# A helical minibinder against a Pseudomonas DUF7716 protein

The starting design was an 87-residue minibinder that laid two helices against its target, a DUF7716 domain-containing protein from Pseudomonas.

Target sequence: MKTYSIREVLEDIHVMPDSWFYLPDAPWTLDTRGAFSLDSRDFPPESTDYLPPQVASDGWKETLDTPMIEDVISNANQQLRGGATVEDCFEAFKFYYENDAFKVF

Starting binder sequence: PSEEELEELIETLKGIQQAIAEILYALDDFIDAVEEMHAESEDLEESAELYATILAGRKIHRKLDKLFKAVRMEIIEVMEELEEVRQ

Modelled complex:
């Protein structure tokens, strides 16, 4: 299953899979790599084959799905008048994951 | 629990999971419809209300998708228990 860095996801979210993004445990950097799952609804009830193999092998965890990551980026840019850097978006991503709320800049 | 009780629990959980999937598909259609309305809206107040509705819909969808996957984990756990009883 293809992996992406958090930087790649935040810079190119519109070409990412529309699914849940899985990451290793924190702490993260922009170079931390993750993967998107497949659609769990496409698999038999007892199957975990929709998951990145790193969930079983490395304990990767579900974080945010693609629409939520898009909203995190959009919200950061709205607050910063379109000038959100990838670093700003990363802080907003971490904040949303930890707080279930948009970061206030 | 007996082998038969575990088998019945698995079928019940599968039925619950399918019901959640049907709700998710309906919610997909609802969100898509509201997104089209939002894209065509020219009134600022209406547009803001439509966007808020989209965000609320996505939040509910995310919670249901997590529940769908949690039910899957329960099914797997009960199937492992059934395998142990069958030995």
């Amino acid at each position: 299953m293809k992996t992406y860095s958090i930087r790649e996801v935040l810079e190119d979210i519109h070409v990412m899979p529309d699914s849940w993004f899985y990451l290793p445990d924190a702490p993260w950097t922009l170079d931390t790599r993750g993967a998107f799952s497949l659609d769990s609804r496409d698999f038999p009830p007892e199957s975990t084959d929709y998951l990145p193999p790193q969930v079983a092998s490395d304990g990767w965890k579900e974080t945010l799905d693609t629409p939520m990551i898009e909203d995190v980026i959009s919200n950061a840019n709205q607050q910063l008048r379109g000038g959100a850097t990838v670093e700003d978006c990363f802080e907003a991503f971490k904040f949303y994951y930890e707080n279930d709320a948009f970061k206030v800049f | 629990p007996s082998e038969e009780e575990l088998e019945e629990l698995i079928e019940t959980l599968k039925g619950i999971q399918q019901a959640i999937a049907e709700i998710l598909y309906a919610l997909d259609d609802f969100i898509d419809a509201v997104e089209e309305m939002h894209a065509e809206s020219e009134d600022l107040e209406e547009s803001a209300e439509l966007y808020a509705t989209i965000l609320a819909g996505r939040k509910i969808h995310r919670k249901l998708d997590k529940l769908f996957k949690a039910v899957r984990m329960e099914i797997i756990e009960v199937m492992e228990e059934l395998e142990e009883v069958r030995q």

On the binder's first helix, K14 and Q17 rested against target P45, while L24, Y25 and D28 gathered around target R41. The second helix stretched from target D71, past W20 and E62, to a loop containing P45, E46 and Y50.

All structures and binding changes were computed rather than measured, reflecting how a structure prediction model rated each variant's interface. Each mutant was made from, and compared with, the best binder so far, called the parent sequence.

## The second helix and its neighbors

The first mutant combined R to F at position 72 with I to K at position 75. Binder R72 had hydrogen-bonded to the backbone of target S40, P44, P45 and S47 and leaned on P45 and Y50, while I75 had touched target E46. The pair was predicted to diminish binding sharply, and no reliable complex emerged. Lost hydrogen bonds may have contributed, but neither mutation was tested alone.

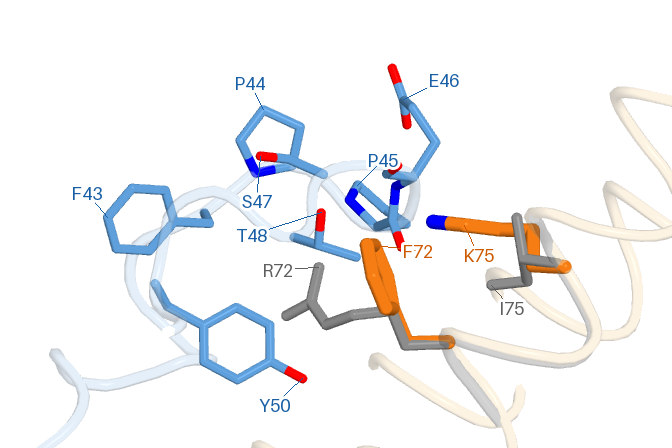
R to F at position 72 and I to K at position 75, overlaid on the parent pose near target P45, E46 and Y50, with old side chains gray, new ones orange and target residues blue. In every panel, a dashed line is a polar contact in that particular model; the description keeps to bonds found in a majority of the models.

Next came Q to K at position 17 and R to F at position 62, where the old residues had touched target P45 and W20, respectively. This mutant was predicted to bind worse. K17 still met P45, and F62 reached target W20, L64, M68 and Y96. However, binder K66 lost its salt bridge to target E62, and binder D65 sat near the target's own D65, costs that may have outweighed the added packing.

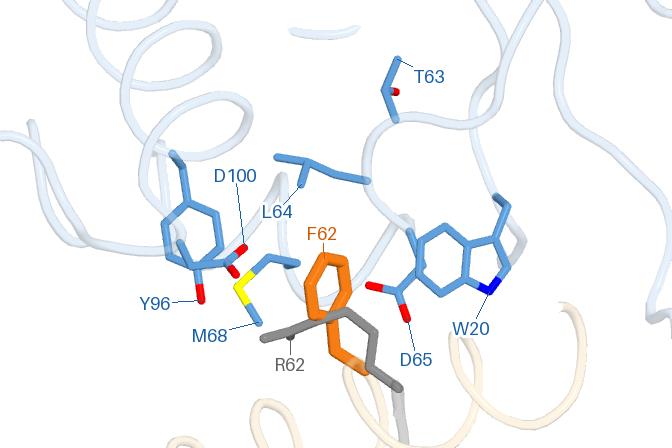
R to F at position 62, beside target W20, L64, M68 and Y96.

R to M at position 72 replaced only the arginine that held the target loop's backbone. Predicted binding was far worse, and the binder could not be placed with confidence. Methionine cannot donate arginine's side-chain hydrogen bonds, on which this parent apparently relied.

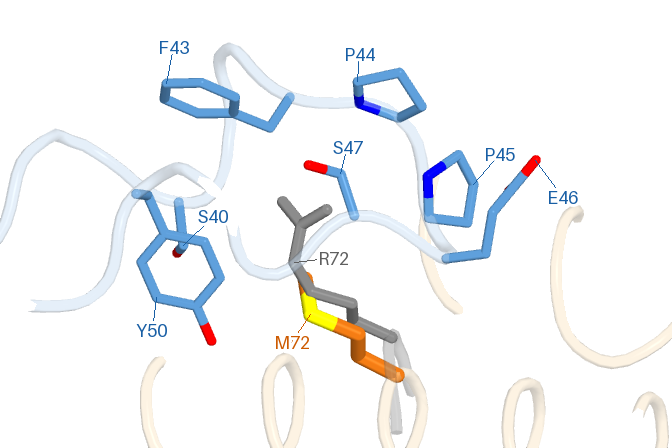
R to M at position 72, near target S40, P45 and Y50.

D to E at position 28 and D to I at position 65 altered a salt bridge partner of target R41 and a hydrogen bond partner of target W20. Together they were predicted to diminish binding greatly. E28 kept the bridge and I65 lay against W20, but binder K66 and K69 lost contact with target E62 and Y50, respectively. Either mutation could have been responsible.

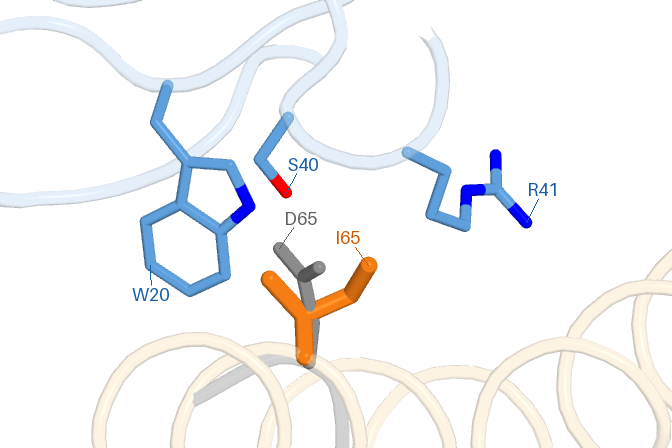
D to I at position 65, among target W20, S40 and R41.

## The edges of the interface

E to A at position 40 changed a first-helix residue with no lasting target contact. Predicted binding stayed about level, and the parent was retained. Alanine was equally uninvolved, which probably explains the indifference.

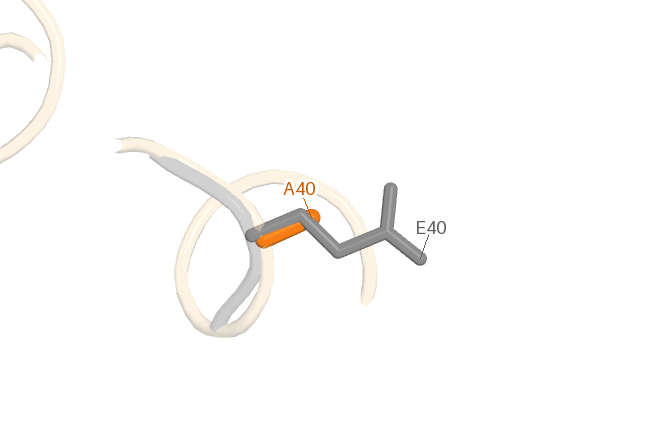
E to A at position 40, with the old binder overlaid on the new pose and no target residue close enough to draw.

Q to H at position 17 was paired with M to E at position 79, at sites touching target P45 and E46. The mutant was predicted to bind about as well as the parent and was set aside. Both contacts persisted, although E79 brought a negative charge close to E46. Any repulsion was presumably mild or offset.

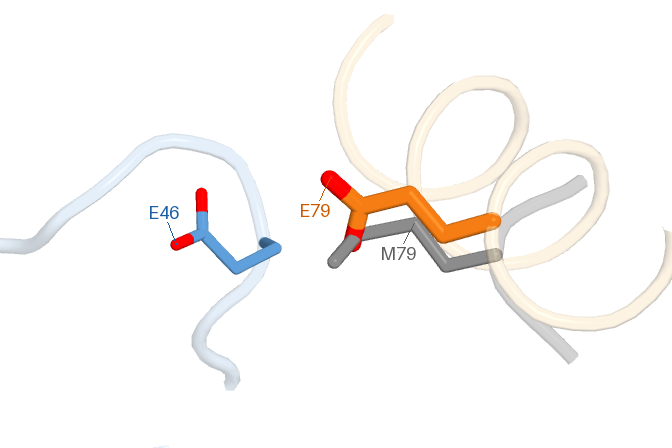
M to E at position 79, next to target E46.

Another mutant joined Y to S at position 51 with K to R at position 66. Y51 had only grazed target D71, whereas K66 had lain against target W20 and paired with E62. Predicted binding hardly moved, so neither mutation was kept. S51 made no consistent contact, and R66 reproduced lysine's interactions, as might be expected of another long, positive side chain.

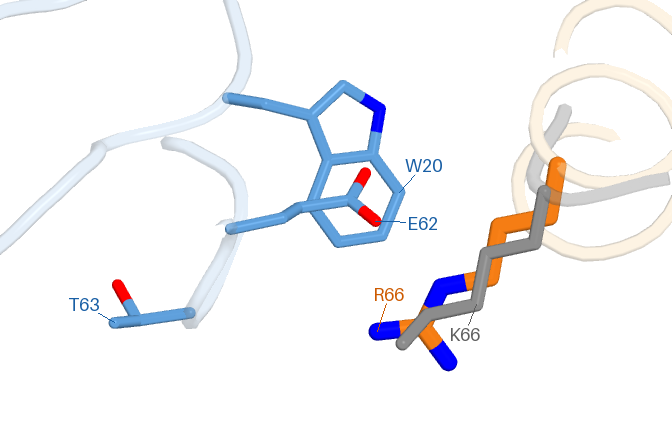
K to R at position 66, with target W20, E62 and T63.

## Target R41 and the adjoining loop

Y to N at position 25 replaced a ring that had rested on target R41. The mutation was predicted to boost binding and entered the parent sequence. N25 hydrogen-bonded to R41, and binder A21 now touched that arginine too. The small amide probably offered a polar partner while leaving room for closer packing.

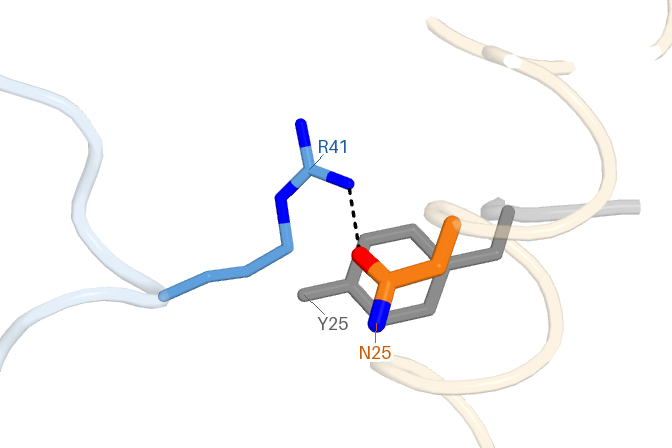
Y to N at position 25, beside target R41.

On this new parent, R to L at position 72 and I to N at position 76 replaced the loop-binding arginine and a residue touching target E46. The mutant was predicted to bind far worse, with no dependable bound arrangement. Lost hydrogen bonding, lost packing or both may have been the cause.

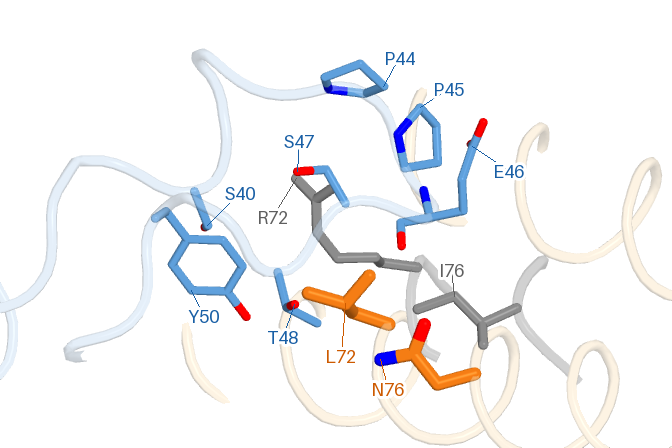
R to L at position 72 and I to N at position 76, near target P45, E46 and Y50.

Q to H at position 17 was then combined with R to M at position 72. Both old residues had touched target P45, with R72 also bonding to the loop backbone. The pair was predicted to boost binding, and both mutations were carried forward. H17 stayed on P45, M72 nestled against target S40, P45 and Y50, and binder I75 regained contact with target E46, though A21 left target R41. Since methionine alone had fared badly in the starting design, its packing seemingly sufficed only alongside H17, N25 or both. The contacts did not reveal why.

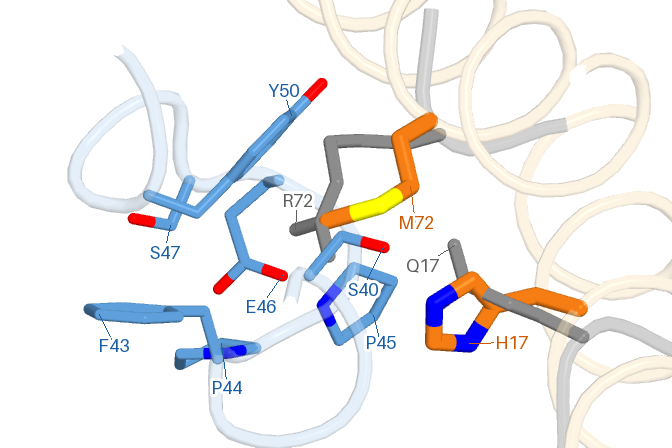
R to M at position 72 and Q to H at position 17, around target S40, P45 and Y50.

I to R at position 76 put a positive residue where isoleucine had touched target E46. Predicted binding was essentially unchanged, and the parent stood. R76 contacted target E46 and T48 and hydrogen-bonded to the S47 backbone, gains perhaps balanced by the cost of ordering a flexible side chain.

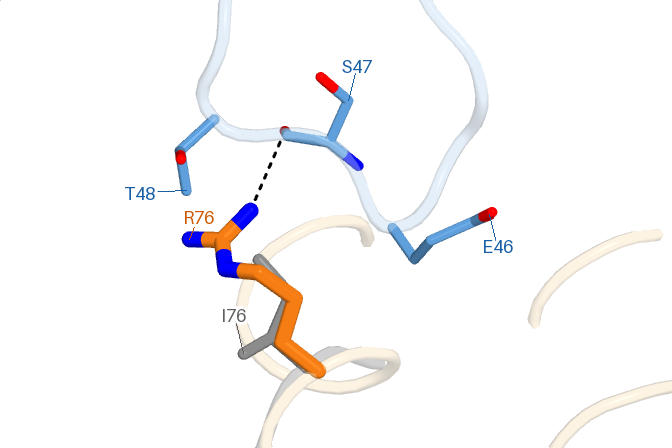
I to R at position 76, alongside target E46, S47 and T48.

M to L at position 72 exchanged the side chain lying against target S40, P45 and Y50. This was predicted to diminish binding severely, leaving no trustworthy pose. Branched leucine may have been unable to follow the surface as slender methionine did.

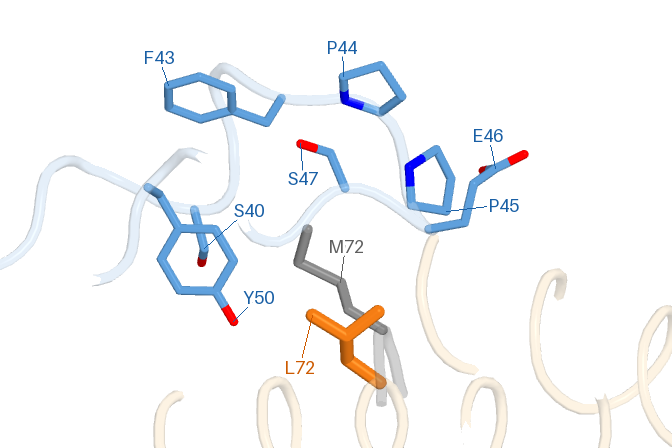
M to L at position 72, facing target S40, P45 and Y50.

## From the loop to the surface around target W20

D to I at position 65, now made alone, removed the binder's hydrogen bond to target W20. The mutant was predicted to bind much like the parent and was not adopted. I65 leaned on target R41, possibly compensating for the lost bond. This cast suspicion on E28 in the earlier pairing, although the parents differed.

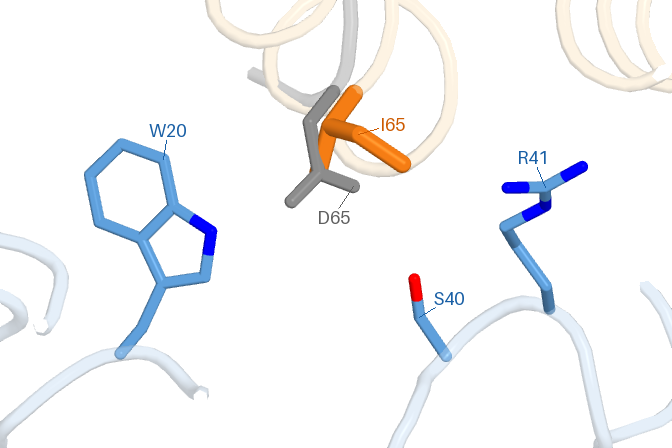
D to I at position 65, near target W20, S40 and R41.

R to M at position 62 accompanied M to F at position 72. R62 had touched target W20 and M68 and formed a salt bridge with target D65, while M72 had met target S40, P45 and Y50. Predicted binding fell steeply, and the binder's placement became uncertain. Phenylalanine may fit the loop poorly, but it was never tested alone there.

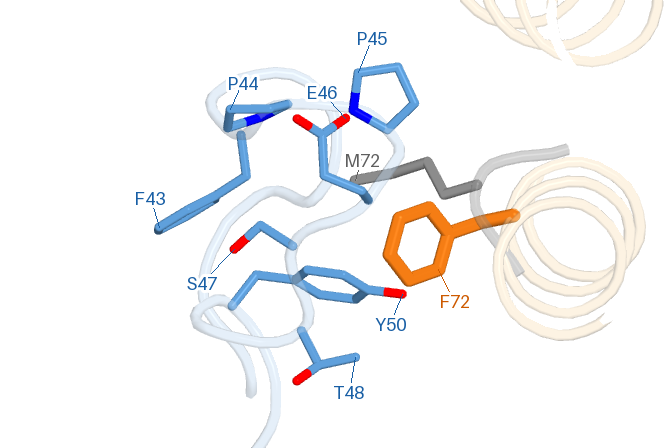
M to F at position 72, by target P45, E46 and Y50.

K to R at position 66 revisited the lysine contacting target W20 and E62. Predicted binding held steady, and lysine stayed. R66 preserved both interactions and added a hydrogen bond to the target T63 backbone, apparently of little net value.

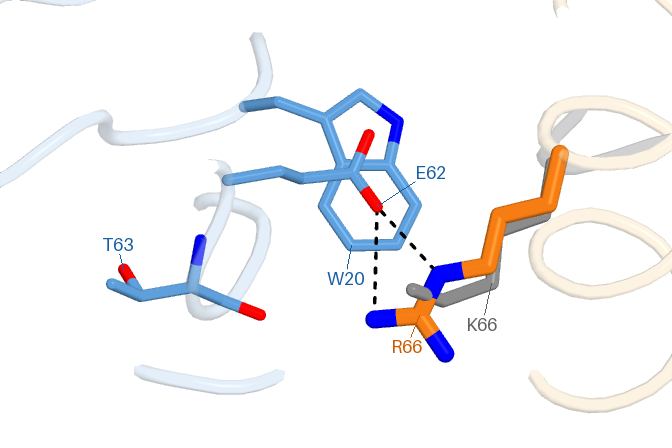
K to R at position 66, beside target W20, E62 and T63.

I to E at position 75 replaced a nonpolar neighbor of target E46. The mutant was predicted to bind much worse. No convincing complex was available to inspect, but repulsion between the glutamates was a plausible cause.

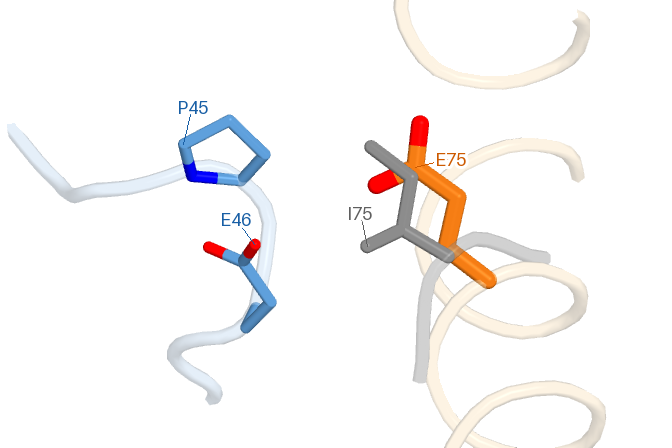
I to E at position 75, near target P45 and E46.

D to V at position 65 again removed the hydrogen bond to target W20. It was predicted to diminish binding. V65 touched W20, while binder R62 lost its salt bridge to target D65. Because isoleucine had been tolerated in this parent, that secondary loss may have mattered more than the hydrogen bond.

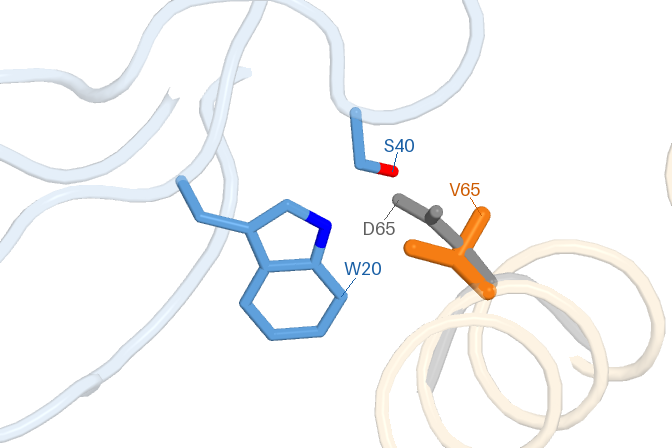
D to V at position 65, with target W20 and S40.

R to Y at position 62 replaced the arginine that touched target W20 and M68 and paired with target D65. The mutant was predicted to bind better and became the parent. Y62 gave up the salt bridge but spread over target W20, L64, M68 and Y96. Binder L55 also met target D71, while R58 touched target P67 and recovered its bridge to D71. An aromatic ring probably suited this largely hydrophobic patch. Phenylalanine had reached the same residues in a poorer mutant, so the hydroxyl, the accompanying K17 or the different parent could explain the contrast.

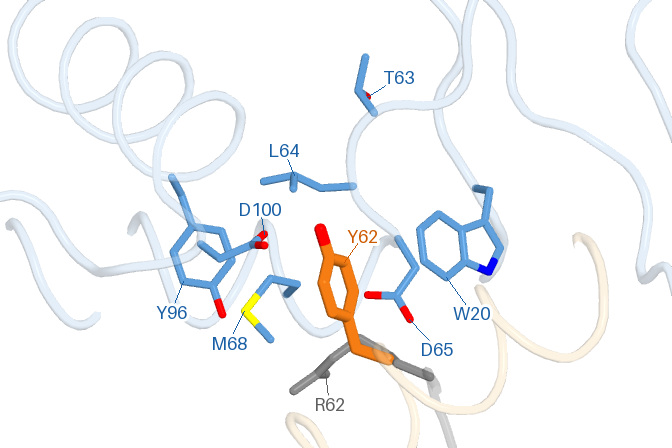
R to Y at position 62, against target W20, L64, M68 and Y96.

## The interface as a whole

The best design carried H17, N25, Y62 and M72. It formed a confidently modelled complex and was predicted to bind far better than the starting design.

Final binder sequence: PSEEELEELIETLKGIHQAIAEILNALDDFIDAVEEMHAESEDLEESAELYATILAGRKIHYKLDKLFKAVMMEIIEVMEELEEVRQ

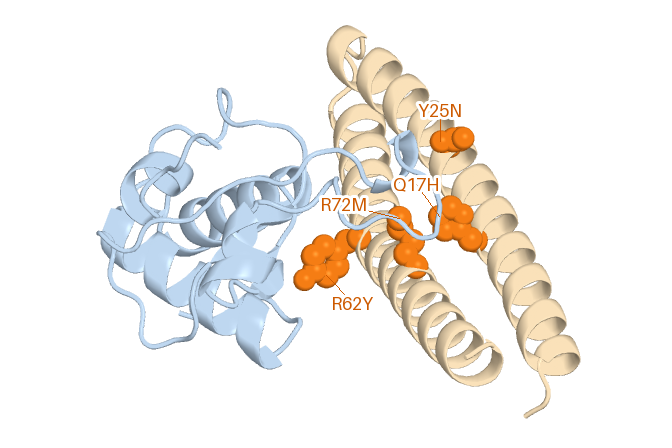
The final complex, with the target pale blue, the binder pale orange and side chains that differ from the start as orange spheres.

Around target R41, the predictions favor a small polar residue at binder position 25, with acidic D28 and packing from L24 and F68. Around target W20, they favor tyrosine at position 62, flanked by positive R58 and K69 pairing with target D71 and E62. At the target loop, they favor a long, flexible side chain at position 72: arginine, or methionine when accompanied by H17 and N25, with nonpolar I75 nearby.

They argue against leucine and probably phenylalanine at position 72, glutamate at 75 and valine at 65. Extra hydrogen bonds from arginine at 66 or 76 brought no predicted benefit, and a mutation's effect in one parent did not always carry over to another.